# Interface substitutions in a minibinder against a STAS domain-containing protein

The target is a STAS domain-containing protein from Actinomycetes.

Target sequence: MHVIVGTDRTRIVLSGEVDADLGPELQEATAEAEQRGLPIEVDAHHVTFMDSSGVAFLARLSIRSEHRVRLLRVPPTVRFLLEVTRIGELLDVVDDDDTAEPFEPVDSTTP

Starting binder sequence: SRRRAQARFRRLLERHYARNERIFRREHGPEAVASEAGRVEVALRALHNLINKDPEGKRAYRDFVRALNAN

Structure prediction before any mutation:
Amino acid sequence: MHVIVGTDRTRIVLSGEVDADLGPELQEATAEAEQRGLPIEVDAHHVTFMDSSGVAFLARLSIRSEHRVRLLRVPPTVRFLLEVTRIGELLDVVDDDDTAEPFEPVDSTTP
Amino acid sequence: SRRRAQARFRRLLERHYARNERIFRREHGPEAVASEAGRVEVALRALHNLINKDPEGKRAYRDFVRALNAN
Repeated sequence: MHVIVGTDRTRIVLSGEVDADLGPELQEATAEAEQRGLPIEVDAHHVTFMDSSGVAFLARLSIRSEHRVRLLRVPPTVRFLLEVTRIGELLDVVDDDDTAEPFEPVDSTTP
Repeated sequence: SRRRAQARFRRLLERHYARNERIFRREHGPEAVASEAGRVEVALRALHNLINKDPEGKRAYRDFVRALNAN
């Protein structure tokens, strides 16, 4: 798990199994993101398993943030859990094909 | 099948949801249940109990995860 702090957002990268064993790291990541006060993105692309600990992390992070947390590249397992708990309603769930945008504007030079 | 496993897990979760909502209401009153924080807490309790404490729920979740990984 990695926390990447940019100039305009904080990105939390989850990987592998997100369960109770990750609790201290999730708490620390939450505290750091809240301290910064920037919009928060969570990248779940490499998550292979999630239980209630992971879902609780996402819910609390979004509730305590001034901005709805953007959840990126959601695997089917995670998507299912968010749907059945309705906790996805607290998040901005983003489809994975739009996670990176080039710097070069497409419309700036010609139609 | 994945669809069947999802449906089974969803039905089991609904039972845990109903049970935990009743417990939460008894503990904290109806206003707490109506709040967003209360709804979230009930959902998290229901999911935790289903995946970690209900053998039927554990099996259903394992079956679903296994079906997803069998691609």

All structures and effects described here are computed predictions, not experimental measurements.

## 1. Q6L+L44V+V65Q

In the starting binder, Q6 rests on target F80, L44 lies against target V55, A56 and I87, and V65 grazes target T77. Predicted binding is essentially unchanged, so the start remains the running best. V44 keeps only target A56, while L6 holds target F80 and Q65 settles on target T77. Small gains and losses may cancel.

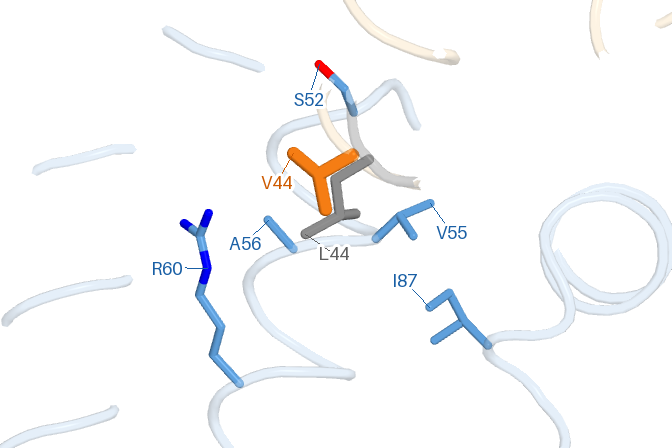
L44V near target V55, A56 and I87, with the old side chain gray, the new one orange and target residues blue. Throughout, dashed lines are the polar contacts of just the one model drawn; the text follows the consensus of the predictions, so the two can differ.

## 2. Q6I+E41D+L68F

Binder Q6 contacts target F80, E41 just reaches target R60, and L68 covers target P76 and T77. Predicted affinity falls. I6 and F68 keep the same partners, but D41 has no stable contact. The shorter acid or a poorly fitting ring at 68 could be responsible.

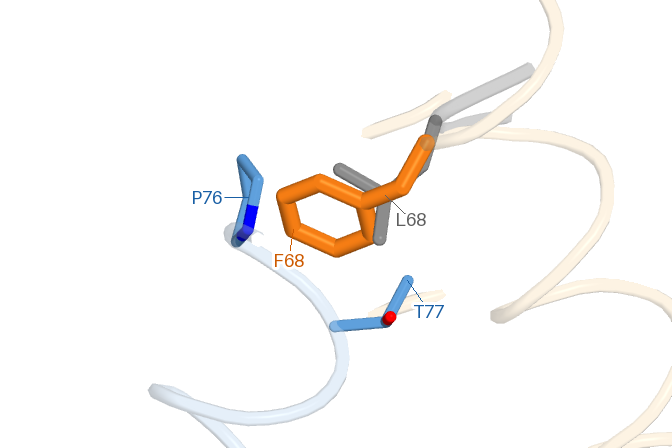
L68F beside target P76 and T77.

## 3. Q6D+Y61V

Binder Q6 touches target F80, while Y61 packs against target F49 and L81 and hydrogen-bonds to the target M50 backbone. The pair is predicted to be very harmful. No reliable binding arrangement emerges, so contacts cannot explain the loss. Valine may leave a hydrophobic patch uncovered, and aspartate may suit an aromatic neighbor poorly.

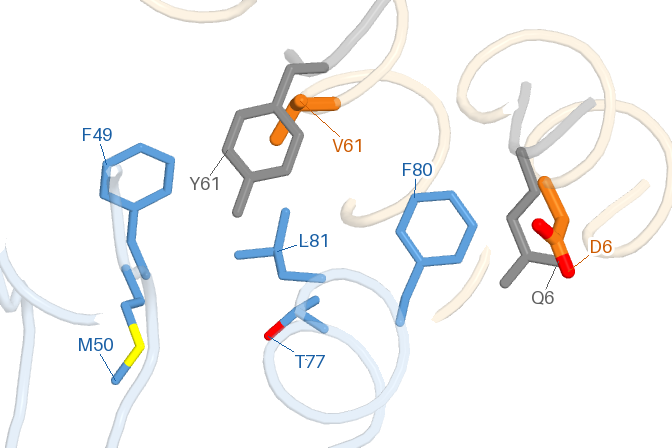
Y61V and Q6D with target F49, M50, F80 and L81.

## 4. N52H+Y61F

Binder N52 brushes target D51 and S52, and Y61 bonds to the target M50 backbone beside F49 and L81. Predicted binding is improved, and this variant becomes the running best. F61 loses the hydrogen bond but keeps the ring's packing and adds target D51, while H52 stays peripheral. The hydroxyl seems dispensable, though neither substitution is tested alone.

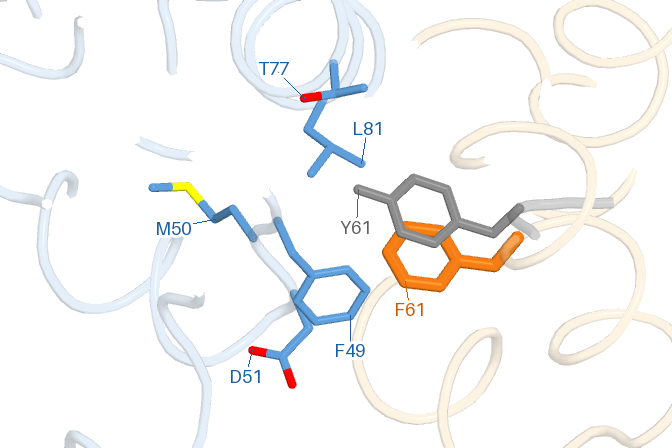
Y61F among target F49, M50, D51 and L81.

## 5. L44Y+H52R

Binder L44 sits on target V55 and A56, and H52 skims target D51 and S52. Predicted affinity falls sharply. Y44 trades target V55 for S52, R52 hardly reaches target D51, and packing shifts elsewhere. Tyrosine may be too bulky against this target helix, outweighing a new salt bridge from binder E41 to target R60.

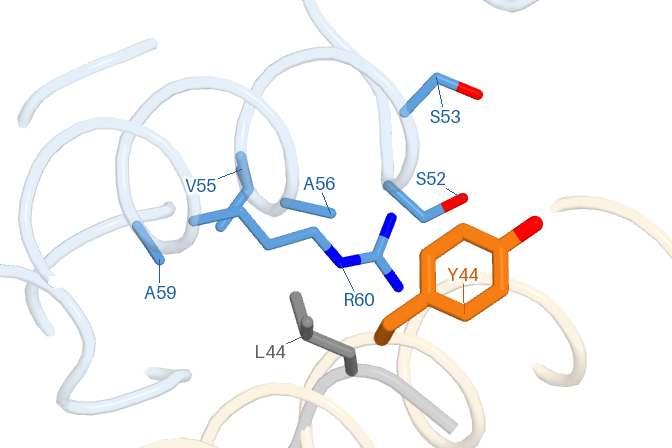
L44Y facing target S52, V55 and A56.

## 6. F9M+F64E

Binder F9 and F64 both contact target F80 and L81, and F64 also meets target T77. The substitutions are predicted to be harmless but bring no gain, and are not kept. Both new residues retain only target F80. A new hydrogen bond from binder H52 to target D51, with extra packing by binder L47 and L68, may compensate.

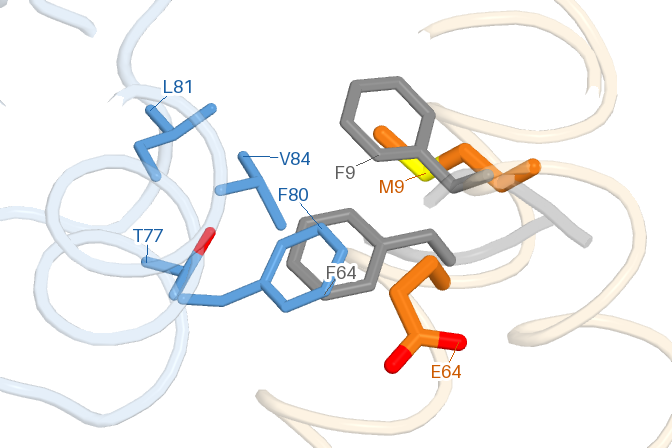
F9M and F64E around target T77, F80 and L81.

## 7. Q6K+R10D+L68N

Binder Q6 meets target F80, R10 lies on target F80 and V84 and forms a salt bridge with E83, and L68 covers target P76 and T77. Predicted binding is greatly reduced. K6 keeps its partner, but D10 and N68 make only glancing contact. Lost hydrophobic packing and an acid placed near target E83 are plausible causes.

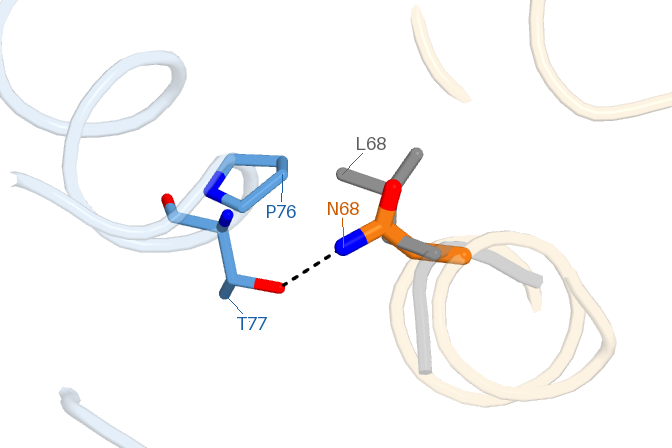
L68N next to target P76 and T77.

## 8. L13M+F61R

Binder L13 touches target V84, and F61 touches target F49, D51 and L81. Predicted affinity holds about level, and the running best stands. M13 extends to target T85, while R61 retains just target F49. Arginine's long side chain may partly replace the ring, or M13 may offset a loss.

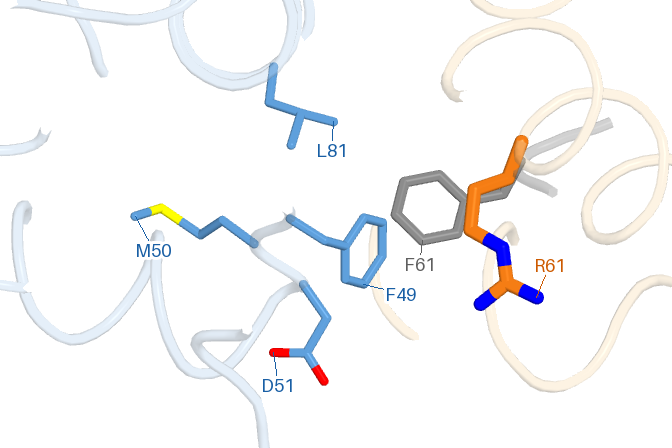
F61R with target F49, D51 and L81.

## 9. H48G+H52T+F61I

Binder H48 hydrogen-bonds to target S52, H52 grazes target D51 and S52, and F61 rests on target F49, D51 and L81. A large drop in predicted affinity follows. G48 and I61 scarcely reach the target, and T52 has no lasting contact. Shrinking all three side chains probably strips support from around the target's F49–D51 loop.

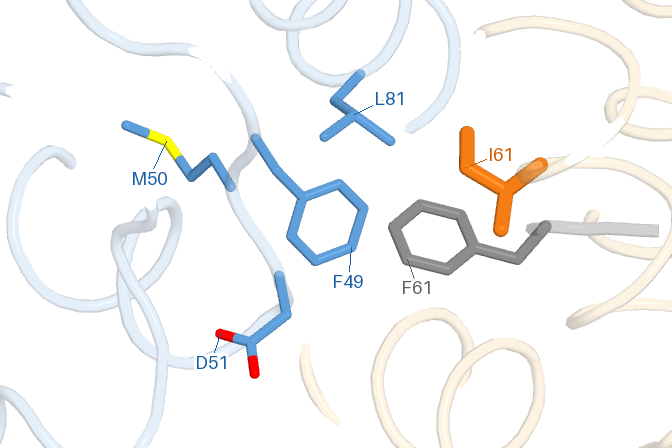
F61I near target F49, D51 and L81.

## 10. L13F+H48R+H52R

Binder L13 contacts target V84, H48 bonds to target S52, and H52 lies at the edge of target D51 and S52. With predicted binding about the same, nothing is carried forward. R48 loses the hydrogen bond, but R52 pairs with target D51 and bonds to target S53, and F13 adds target T85. These changes appear to balance.

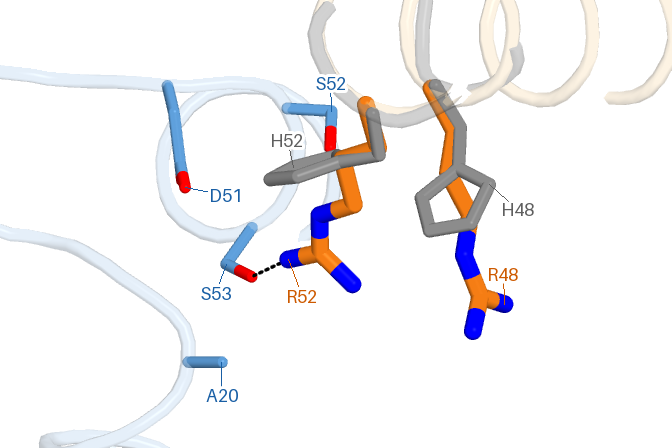
H52R and H48R beside target D51, S52 and S53.

## 11. Q6R+F61Y

Binder Q6 leans on target F80, and F61 on target F49, D51 and L81. This variant is predicted to be harmful. R6 keeps its partner, while Y61 regains the bond to the target M50 backbone but loses target D51. Together with variant 4, this suggests that phenylalanine fits better than tyrosine, although R6 may contribute.

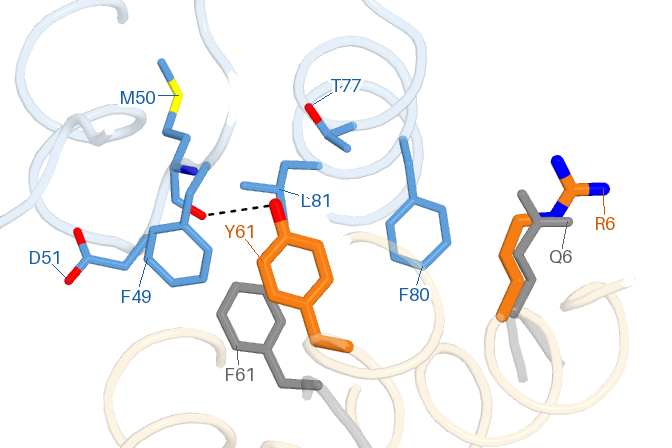
F61Y and Q6R with target F49, M50, D51 and F80.

## 12. Q6V+L68W

Binder Q6 lies against target F80, and L68 against target P76 and T77. Predicted binding is reduced. The partners stay the same, so contacts offer no explanation. As in variant 2, a β-branched residue at 6 accompanies an aromatic at 68, and the cost may lie in either lower helix propensity or excess bulk.

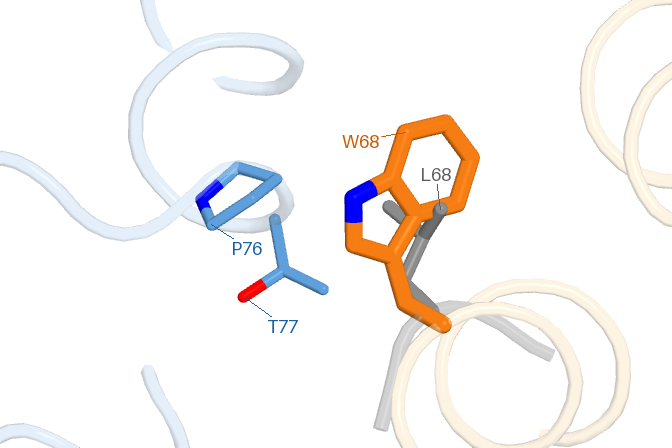
L68W against target P76 and T77.

## 13. R10M+F64L+N69Q

Binder R10 contacts target F80, E83 and V84, F64 contacts target T77, F80 and L81, and N69 bonds to the target T48 backbone. Predicted affinity rises, and all three substitutions enter the running best. M10 keeps the packing without the salt bridge, L64 holds only target F80, and Q69 preserves the backbone bond. Binder H52 gains a hydrogen bond to target D51, perhaps reflecting better seating, but no single substitution can be credited.

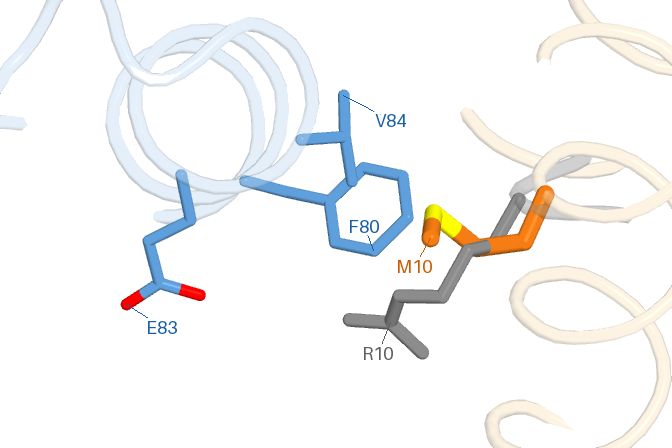
R10M near target F80, E83 and V84.

## 14. M10R+L13Y

Binder M10 packs against target F80 and V84, and L13 against target V84. The pair is predicted to be helpful and gives the new running best. R10 restores the salt bridge to target E83, and Y13 spans target V84 and T85. Broader coverage, charge pairing or reduced repulsion between binder R39 and target R86 could each contribute.

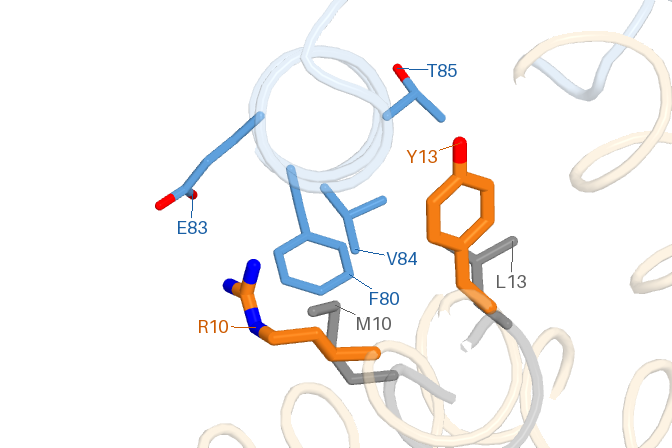
M10R and L13Y along target E83, V84 and T85.

## 15. R10K+Y13E+I51Y

Binder R10 pairs with target E83 and touches V84, Y13 covers target V84 and T85, and I51 meets target D51. Predicted binding is much reduced. K10 packs on target F80 and V84 without a salt bridge, E13 makes only faint contact, and Y51 stays on target D51. Replacing a ring with a charge beside target V84 is a likely cost, though it is not isolated.

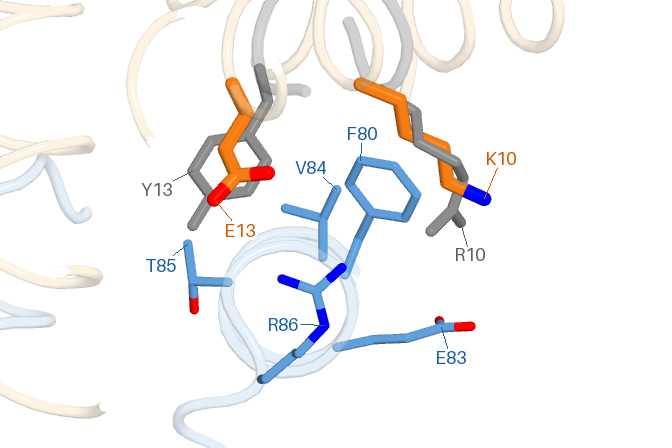
R10K and Y13E with target F80, E83, V84 and T85.

## 16. R10V+E36R

Binder R10 engages target E83 and V84, and E36 rests on target L90. Predicted affinity hardly moves, so the running best is retained. V10 loses the salt bridge and most of its packing, while R36 still meets target L90. The bridge therefore seems optional, unless R36 compensates.

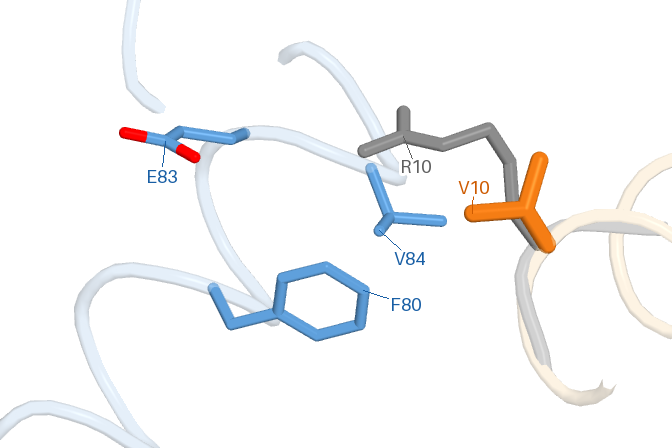
R10V beside target F80, E83 and V84.

## 17. V40M+L44M+L47P

On binder helix 3, V40 contacts target I63, I87 and L90, L44 contacts target V55 and A56, and L47 contacts target S52, V55 and T85. The combination is predicted to be severely harmful. M40 adds target A59, but M44 keeps only target A56 and P47 only target S52. Proline probably distorts the helix as well as removing leucine's packing.

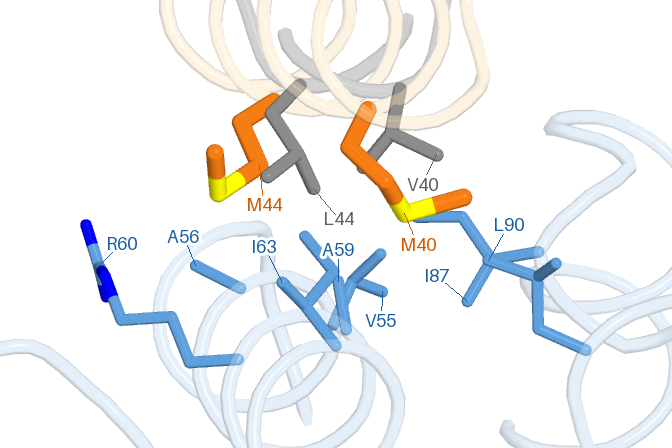
V40M and L44M facing target V55, A56, A59, I63, I87 and L90.

## The best design and what the target wants

Variant 14 is the best overall. It carries L13Y+N52H+Y61F+F64L+N69Q relative to the start, with greatly improved predicted binding and a confidently modelled interface.

Final sequence: SRRRAQARFRRLYERHYARNERIFRREHGPEAVASEAGRVEVALRALHNLIHKDPEGKRAFRDLVRALQAN

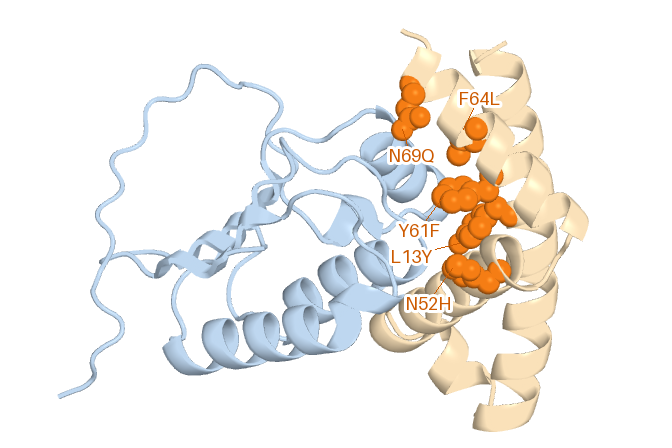
The final complex, with the target pale blue, the binder pale orange and side chains that differ from the start as orange spheres.

The predictions favor a largely hydrophobic binder face with polar contacts at its edges, although each preference is inferred from combined substitutions. On helix 3, aliphatic V40, L44 and L47 cover target V55, A56, I63, T85, I87 and L90, while histidines at 48 and 52 hydrogen-bond to target S52 and D51.

On helix 1, the predictions favor a large uncharged residue at 13, such as tyrosine, over target V84 and T85. On helix 4, they favor phenylalanine at 61 against target F49 and L81, leucine at 68 on target P76 and T77, and an amide at 69 for the target T48 backbone. Binder positions 9, 10 and 64 are more tolerant, and the salt bridge to target E83 appears optional.

The features to avoid are those seen in variants with weaker predicted binding: proline at binder position 47, tyrosine at 44, glycine at 48, acids at 10 or 13, β-branched residues at 61, and aromatic or small polar residues at 68.